Biochemist: Let's go through one design series against a Peptidase A2 domain-containing protein from Bacillota, whose name places it among the aspartic proteases. The binder is a nanobody, and residues are numbered sequentially along each chain.
Target sequence: MNIHMEDGLPIVSVSLGYKGRILILNNVLLDTGCSNTIFDTDEVEEVGLIIDRKNGRPTRMYGVGGESELCFEQTIRDLEIDNFLLDSFQLQLGITKETYGFNGILGIDFMIKSGLVIDLKEKTAYRK
Starting nanobody: EVQLVESGGGLVQAGGSLRLSCVASGIDVEDAMMAWYRQPPGNERDWVATIFEGRTLYADSVKGRFTVSRDNAKNTLYLQMNSLEPEDTATYYCWDYDNDIWGQGTLVTVSS

Folding the sequences together gives this model.
Amino acid sequence: MNIHMEDGLPIVSVSLGYKGRILILNNVLLDTGCSNTIFDTDEVEEVGLIIDRKNGRPTRMYGVGGESELCFEQTIRDLEIDNFLLDSFQLQLGITKETYGFNGILGIDFMIKSGLVIDLKEKTAYRK
Amino acid sequence: EVQLVESGGGLVQAGGSLRLSCVASGIDVEDAMMAWYRQPPGNERDWVATIFEGRTLYADSVKGRFTVSRDNAKNTLYLQMNSLEPEDTATYYCWDYDNDIWGQGTLVTVSS
Repeated sequence: MNIHMEDGLPIVSVSLGYKGRILILNNVLLDTGCSNTIFDTDEVEEVGLIIDRKNGRPTRMYGVGGESELCFEQTIRDLEIDNFLLDSFQLQLGITKETYGFNGILGIDFMIKSGLVIDLKEKTAYRK
Repeated sequence: EVQLVESGGGLVQAGGSLRLSCVASGIDVEDAMMAWYRQPPGNERDWVATIFEGRTLYADSVKGRFTVSRDNAKNTLYLQMNSLEPEDTATYYCWDYDNDIWGQGTLVTVSS
């Protein structure tokens, strides 16, 4: 993926695959300081990523700027992020567009699972 | 001691409206992360909506119909339910995230 620097922050676009649908999600913050990946609920709804009101739970996530953010935590099966299949992934859904102006945040959880390498000089991120 | 007491449930015809109240003691609703849940007859409790610091999340099935709000002076959480459908029939509970405390519930019945 290509990294675009916005106000000193690394911004990417990611492909989300879910239930046979594909969504290109732009304006995603690449954040090694965030332990959990979160997507904006309104932005990912069309690919079928919706809050699971029975099996998930509301929670707080601390993110950019040090403030806590209301989100909803749930386990998602067979989610693809940038063509990397996550057979089981604990995903956060929240209001990141309203709160931070991003459509999502890729956190350390995805980076570790995918083996992501971030090259800030070349402004690229790729899997080994 | 934290206590939550729900009220405002009742029988309403489809298309109607109700406002549920949750009076809190032992916490300040202004600072709390609080949610509404509901338990339909014969089913498990499922999440309806959450409020924290003026931000709200809603279950997809209630978006545009239900609104969570607060009256901090009365230390009360509200659920305004509009355009009610028979599938909204349930016992509604308020919940405080930090203390994991539930109210007793208030029954809403929506007739067709």
How does the starting design sit?

Structural biologist: One caution first: every structure and binding outcome here is computed, and none is an experimental finding. In the model, all three CDRs and part of the framework face the target. Met33, Phe52 and Leu57 of the binder cover target Leu70, and Thr50 touches Pro58 and Leu70. Binder Asp98 forms a salt bridge with target Arg60, and Arg55 forms one with Glu69. On the framework side, Asp46 pairs with target Arg53, beside Trp47.

Biochemist: The first mutant carries two substitutions, leucine 57 to methionine in CDR2 and tyrosine 97 to lysine in CDR3. How does it fare?

Structural biologist: Predicted binding is stronger, so this becomes the current lead. Met57 keeps its predecessor's packing on target Leu70 and Cys71. Tyr97 had hydrogen-bonded to Thr59 and packed on Thr59 and Arg60; Lys97 instead bonds to the backbone of Pro58 and packs on Pro58 and Thr59. The contacts don't show which substitution helps.

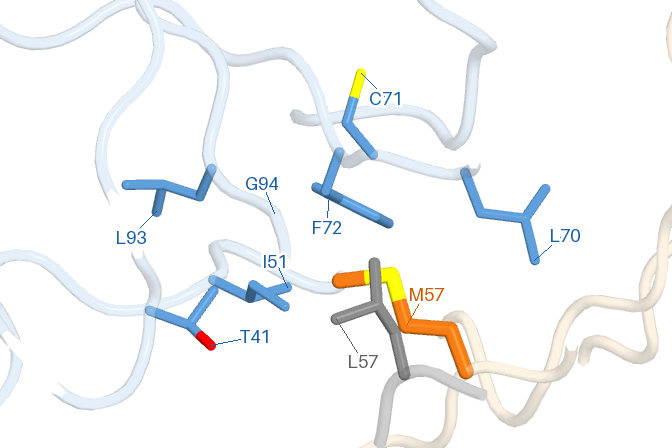
Leucine 57 to methionine, old side chain gray and new one orange, with target residues including Leu70, Cys71 and Phe72 in blue. Dashes in these pictures mark polar contacts in a single prediction; the text goes by what most predictions agree on, which may be fewer bonds.

Biochemist: Next, threonine 56 to leucine in CDR2, with aspartate 98 to tyrosine in CDR3?

Structural biologist: Predicted binding is far weaker, and the current lead stays. The model settles on no reliable placement for this mutant, so only the old contacts can be read. Thr56 made slight contact with target Leu70, while Asp98 held the salt bridge to Arg60. Tyrosine has no negative charge to offer that arginine, which may be part of the problem.

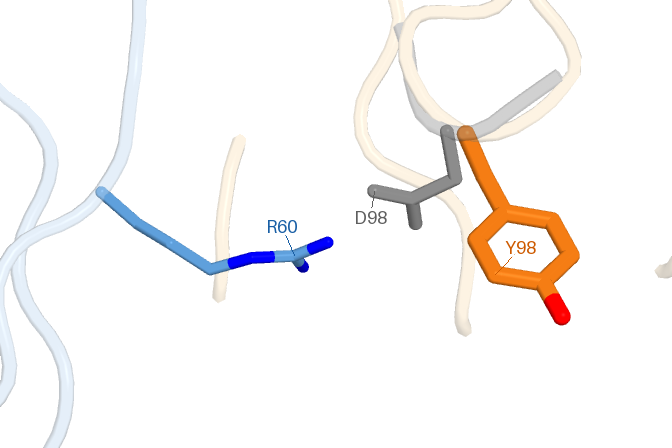
Aspartate 98 to tyrosine, laid onto the earlier design's pose, with target Arg60.

Biochemist: Now two glutamines: methionine 33 to glutamine in CDR1 and methionine 57 to glutamine in CDR2.

Structural biologist: Far weaker predicted binding; the lead is unchanged. Met33 packed on target Pro58, Thr59, Arg60 and Leu70, and Met57 on Leu70 and Cys71. With glutamines there, the predicted pose can't be trusted. Polar side chains probably suit this largely greasy surface poorly, though the pair can't be separated.

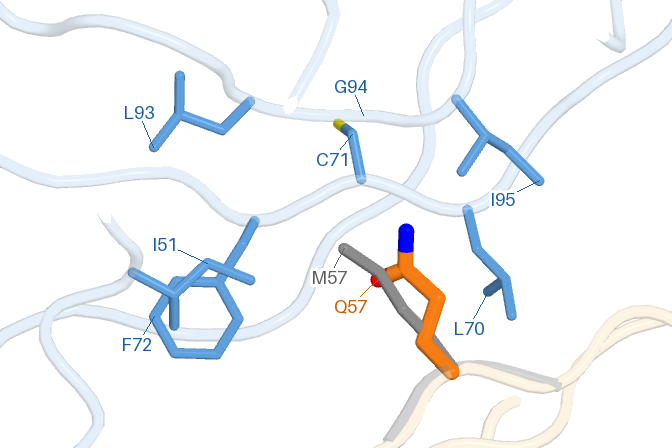
Methionine 57 to glutamine, laid onto the earlier design's pose, with target residues including Leu70, Cys71 and Phe72.

Biochemist: Then phenylalanine 52 to tyrosine and glutamate 53 to lysine, both in CDR2?

Structural biologist: Stronger again by prediction, and this mutant takes over as the current lead. Phe52 only packed on target Arg60 and Leu70. Tyr52 keeps both, adds packing on Ser68, and hydrogen-bonds to Arg60 and Ser68. Glu53 made little contact with Ser68; Lys53 hydrogen-bonds to that residue's backbone. The likely gain is polar bonding that phenylalanine couldn't provide, but the two substitutions share the credit.

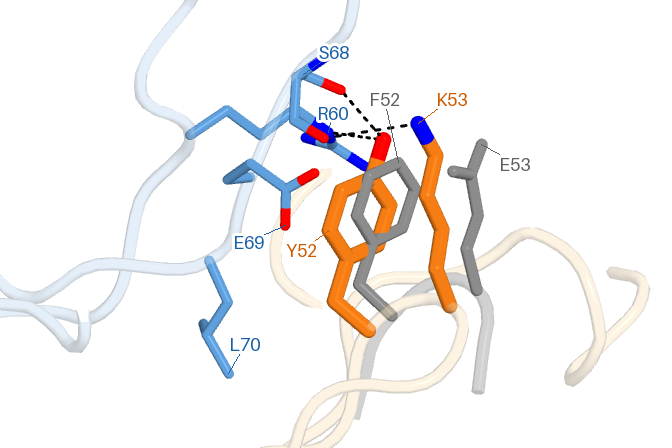
Phenylalanine 52 to tyrosine and glutamate 53 to lysine, with target Arg60, Ser68, Glu69 and Leu70.

Biochemist: What about threonine 50 to arginine with tyrosine 52 to methionine, again in CDR2?

Structural biologist: Predicted binding drops a long way, so the lead holds. Thr50 is a small residue against target Pro58 and Leu70, and Tyr52 supplies the bonds to Arg60 and Ser68. No dependable pose emerges for the mutant. Arginine's size and charge may be hard to accommodate at position 50.

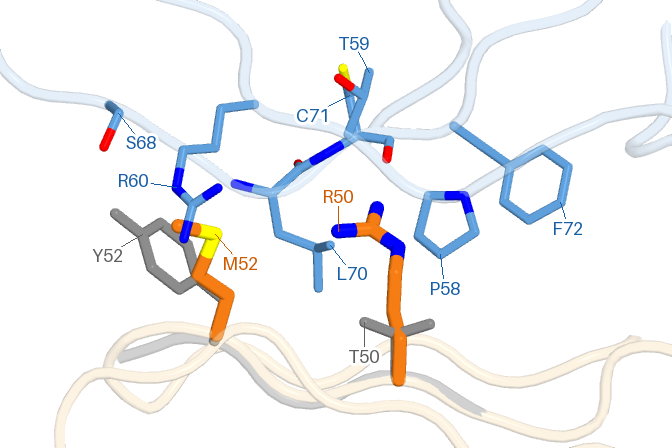
Tyrosine 52 to methionine and threonine 50 to arginine, laid onto the earlier design's pose, with target residues including Pro58, Arg60, Ser68 and Leu70.

Biochemist: A triple mutant: threonine 50 to aspartate and arginine 55 to proline in CDR2, plus aspartate 98 to lysine in CDR3.

Structural biologist: Much weaker, the model predicts, and the lead stays put. In the lead, binder Arg55 forms salt bridges with target Glu69 and Glu98 and packs on Leu70, Ile95 and Thr99, while Asp98 pairs with Arg60. The mutant's placement is too uncertain to read. Lysine 98 would set positive charge against Arg60, a plausible contributor among three changes.

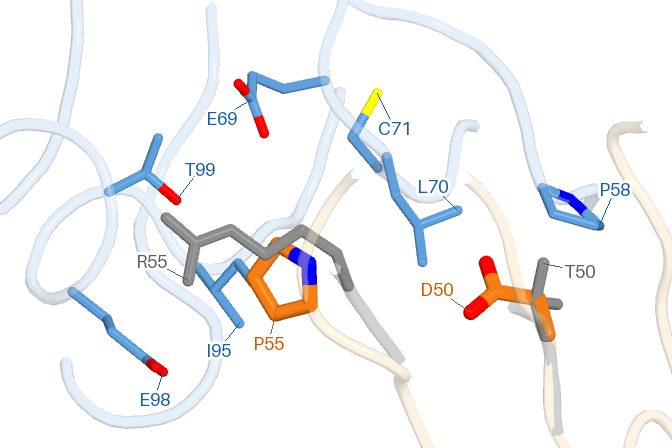
Arginine 55 to proline and threonine 50 to aspartate, laid onto the earlier design's pose, with target residues including Pro58, Glu69, Leu70 and Glu98.

Biochemist: And threonine 50 to serine with tyrosine 52 to glycine?

Structural biologist: Predicted binding is weaker, though without a collapse; the lead remains. Ser50 still packs on target Leu70 but loses Pro58. Gly52 just grazes Leu70, and the hydrogen bonds to Arg60 and Ser68 disappear. Lys97 also loses its bond to the Pro58 backbone. Glycine has no side chain to replace what tyrosine did, which probably accounts for some of the loss.

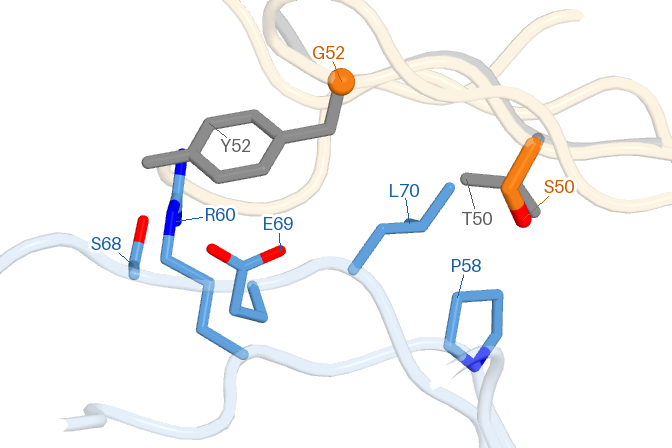
Tyrosine 52 to glycine and threonine 50 to serine, with target residues including Pro58, Arg60, Ser68 and Leu70.

Biochemist: Next, methionine 33 to lysine in CDR1 and tyrosine 52 to tryptophan in CDR2.

Structural biologist: Far weaker in the predictions, so the lead is kept. Met33 spans target Pro58, Thr59, Arg60 and Leu70, and Tyr52 bonds to Arg60 and Ser68. The mutant has no pose worth interpreting. A lysine at 33 would bring positive charge near Arg60, which may hurt.

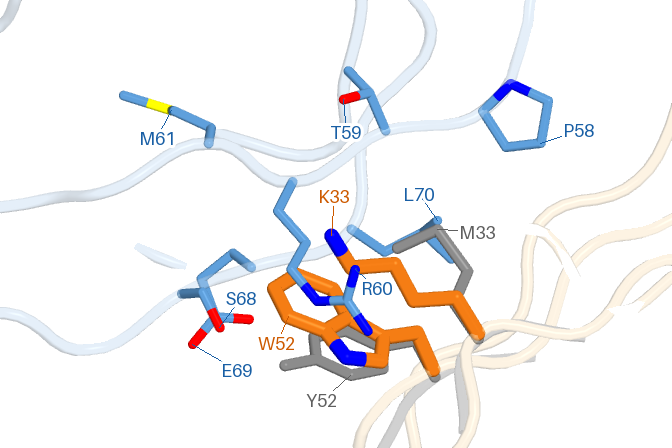
Methionine 33 to lysine and tyrosine 52 to tryptophan, laid onto the earlier design's pose, with target residues including Pro58, Arg60, Ser68 and Leu70.

Biochemist: Methionine 57 to isoleucine and alanine 59 to phenylalanine, at the end of CDR2?

Structural biologist: The prediction is weaker binding, and the lead is retained. Ile57 still packs on target Leu70 but exchanges Cys71 for Phe72. Phe59 touches Arg53, just as Ala59 did. Nearby, Trp47 loses Pro58 and Arg55 loses Leu70. Those losses fit the result without assigning it to either substitution.

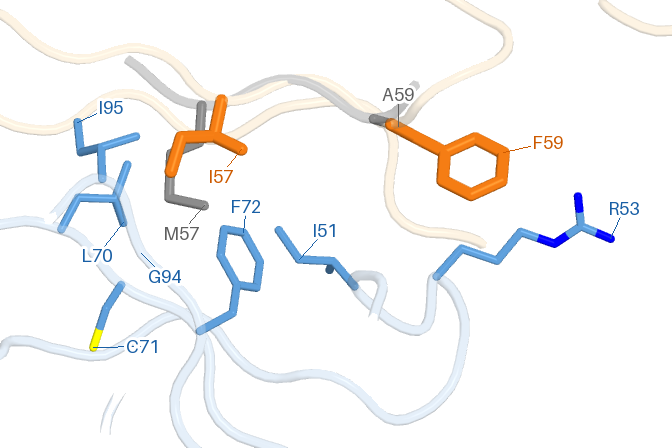
Methionine 57 to isoleucine and alanine 59 to phenylalanine, with target residues including Arg53, Leu70, Cys71 and Phe72.

Biochemist: Now tyrosine 52 to alanine in CDR2, with aspartate 100 to proline in CDR3.

Structural biologist: Predicted binding is far weaker; the lead stands. Ala52 has only faint contact with target Arg60 and Leu70, having lost tyrosine's hydrogen bonds. Asp100 had a salt bridge to Arg57, and Pro100 makes no steady contact. Losing a negative charge opposite an arginine plausibly costs binding, but the alanine may matter as much.

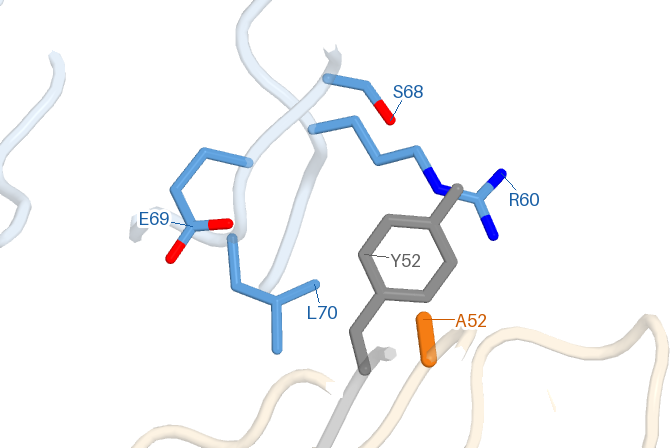
Tyrosine 52 to alanine, with target Arg60, Ser68, Glu69 and Leu70.

Biochemist: Another triple: aspartate 31 to glycine and methionine 33 to phenylalanine in CDR1, and threonine 56 to tyrosine in CDR2.

Structural biologist: Predicted binding is essentially unchanged, so the lead isn't replaced. Phe33 packs on the same four target residues as Met33: Pro58, Thr59, Arg60 and Leu70. Asp31 had little contact with Arg60, and Gly31 has none that lasts. Tyr56, like Thr56, hardly meets Leu70. Lys97 does lose its contacts with Pro58. Keeping a hydrophobic side chain at 33 may help preserve binding.

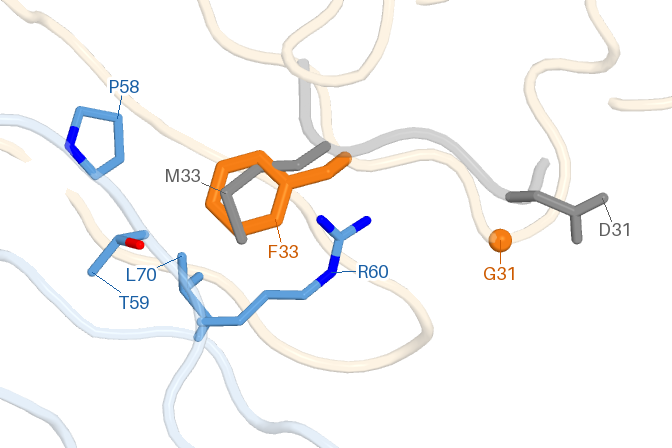
Methionine 33 to phenylalanine and aspartate 31 to glycine, with target Pro58, Thr59, Arg60 and Leu70.

Biochemist: Threonine 50 to tyrosine, together with threonine 56 to leucine?

Structural biologist: Far weaker by prediction, leaving the lead in place. Thr50 packs on target Pro58 and Leu70, whereas Thr56 contributes little. The model can't place this mutant with confidence. Tyrosine is much larger than threonine, so crowding at 50 is a reasonable suspicion, not a demonstrated cause.

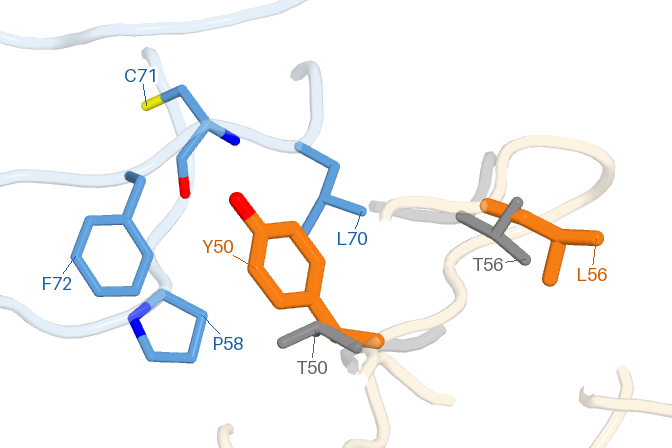
Threonine 50 to tyrosine and threonine 56 to leucine, with target Pro58, Leu70, Cys71 and Phe72.

Biochemist: Arginine 55 to threonine and methionine 57 to aspartate in CDR2, plus aspartate 98 to leucine in CDR3.

Structural biologist: A large predicted loss, and no change of lead. The substitutions remove Arg55's salt bridges to target Glu69 and Glu98, Met57's packing on Leu70 and Cys71, and Asp98's salt bridge to Arg60. No trustworthy pose replaces them. Leucine can't answer Arg60's charge, one likely cost among several.

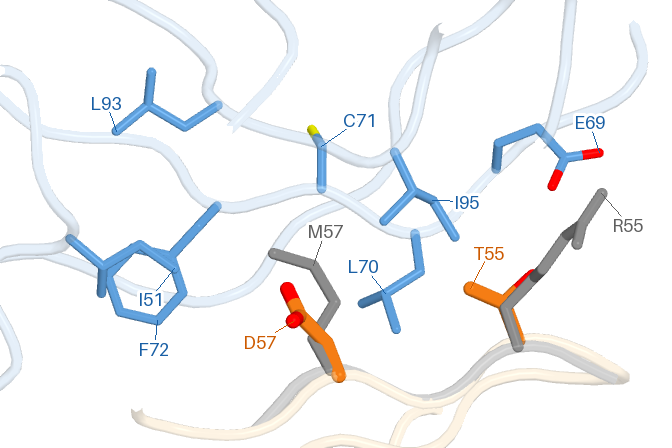
Methionine 57 to aspartate and arginine 55 to threonine, laid onto the earlier design's pose, with target residues including Glu69, Leu70, Cys71 and Ile95.

Biochemist: Three neighbors in CDR2: tyrosine 52 to tryptophan, lysine 53 to tyrosine and methionine 57 to aspartate.

Structural biologist: Predicted binding is again far weaker, and the lead survives. At stake are Tyr52's bonds to target Arg60 and Ser68, Lys53's bond to the Ser68 backbone, and Met57's packing on Leu70 and Cys71. The mutant's own contacts are unreadable. A charged aspartate probably fits badly against Leu70, but nothing isolates it.

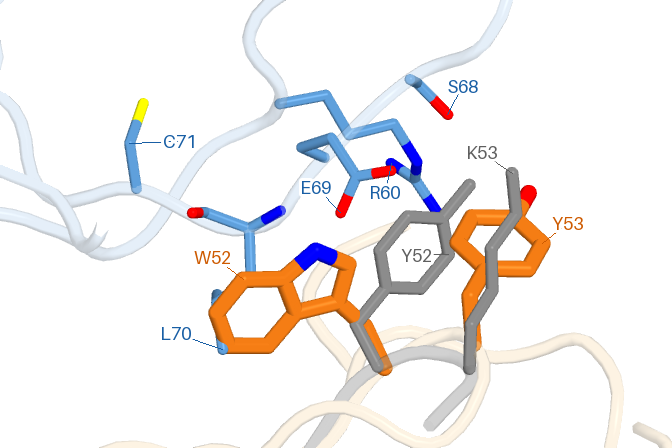
Tyrosine 52 to tryptophan and lysine 53 to tyrosine, laid onto the earlier design's pose, with target residues including Arg60, Ser68 and Leu70.

Biochemist: Alanine 59 to glutamine in CDR2, and lysine 97 back to tyrosine in CDR3?

Structural biologist: Weaker, according to the model, so the lead stays. Gln59 keeps the packing on target Arg53 and even adds a hydrogen bond. Tyr97 returns to Thr59 and Arg60, giving up Lys97's bond to the Pro58 backbone, and Tyr52 loses its bond to Arg60. The contacts are mixed and don't settle the cause.

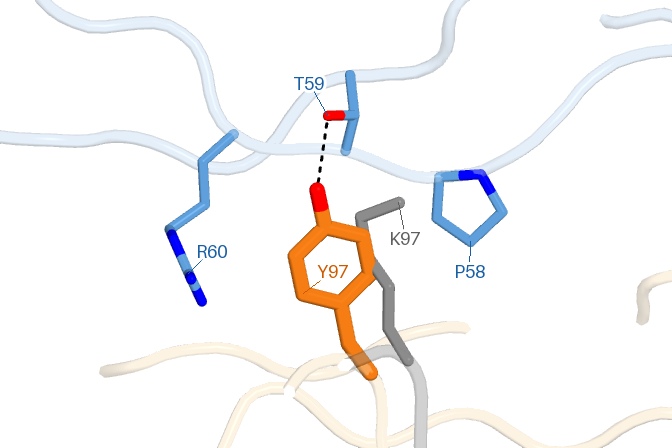
Lysine 97 to tyrosine, with target Pro58, Thr59 and Arg60.

Biochemist: Aspartate 31 to tyrosine in CDR1 with arginine 55 to lysine in CDR2.

Structural biologist: No real change in predicted binding, and the lead is kept. Tyr31 finds no steady partner, where Asp31 had only slight contact with target Arg60. Lys55 retains Ile95 and a hydrogen bond to Thr99, but drops Arg55's salt bridges to Glu69 and Glu98. Those salt bridges may therefore matter less than they look.

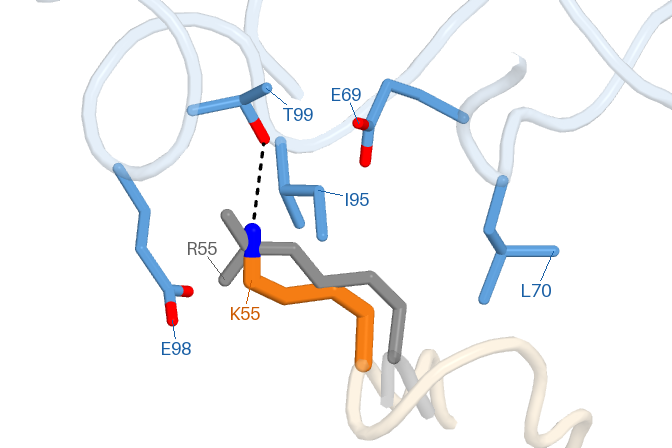
Arginine 55 to lysine, with target Glu69, Leu70, Ile95, Glu98 and Thr99.

Biochemist: Methionine 33 to leucine in CDR1, with threonine 50 to serine and arginine 55 to serine in CDR2?

Structural biologist: Predicted binding is stronger, and this mutant becomes the current lead. Leu33 keeps target Thr59, Arg60 and Leu70 but gives up Pro58. Ser50 holds both Pro58 and Leu70. Ser55 retains only Leu70, without the salt bridges, while Met57 gains Gly94. Lys97 loses its backbone bond. Overall, the contacts don't explain the improvement.

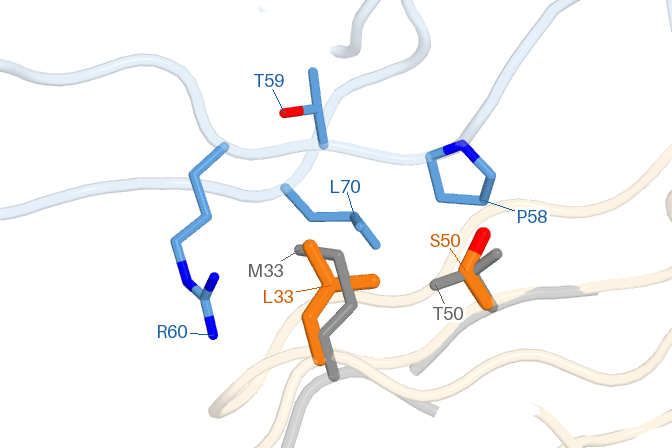
Methionine 33 to leucine and threonine 50 to serine, with target Pro58, Thr59, Arg60 and Leu70.

Biochemist: So which design finishes best, and how does it compare with the start?

Structural biologist: That last mutant does, with far stronger predicted binding than the starting design and a confident predicted interface.
Final nanobody: EVQLVESGGGLVQAGGSLRLSCVASGIDVEDALMAWYRQPPGNERDWVASIYKGSTMYADSVKGRFTVSRDNAKNTLYLQMNSLEPEDTATYYCWDKDNDIWGQGTLVTVSS

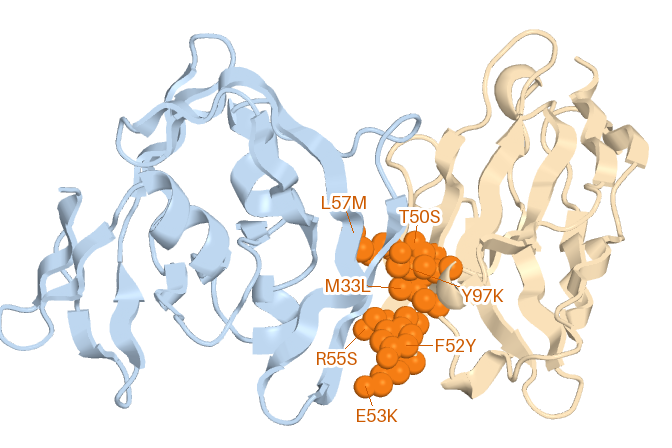
The whole final complex, target pale blue and binder pale orange, with side chains that differ from the start as orange spheres.

Biochemist: What does this target want from a binder?

Structural biologist: The predictions favor a greasy center ringed by matched charges. Around target Leu70, position 33 wants a hydrophobic side chain: leucine, methionine and phenylalanine all appear in workable designs, while mutants with glutamine or lysine fare badly. Position 57 favors methionine; avoid glutamine or aspartate. Position 50 should stay small, as threonine or serine, since mutants with arginine, aspartate or tyrosine do poorly.

Tyrosine is the best choice seen at 52, bonding to target Arg60 and Ser68, with Lys53 beside it. Keep Asp98 facing Arg60 and Asp100 facing Arg57; every mutant that loses either is predicted far weaker. Lysine looks preferable to tyrosine at 97, and alanine is the safer choice at 59.

Biochemist: And where is there freedom?

Structural biologist: Position 31 seems tolerant, and 55 doesn't need arginine: lysine holds level and serine sits in the best design, though mutants with proline or threonine there fail. Asp46, Trp47 and Trp95 also touch the target, but they are never varied, so their importance is untested. Since every mutant combines substitutions, these are leanings, not proven rules for single positions.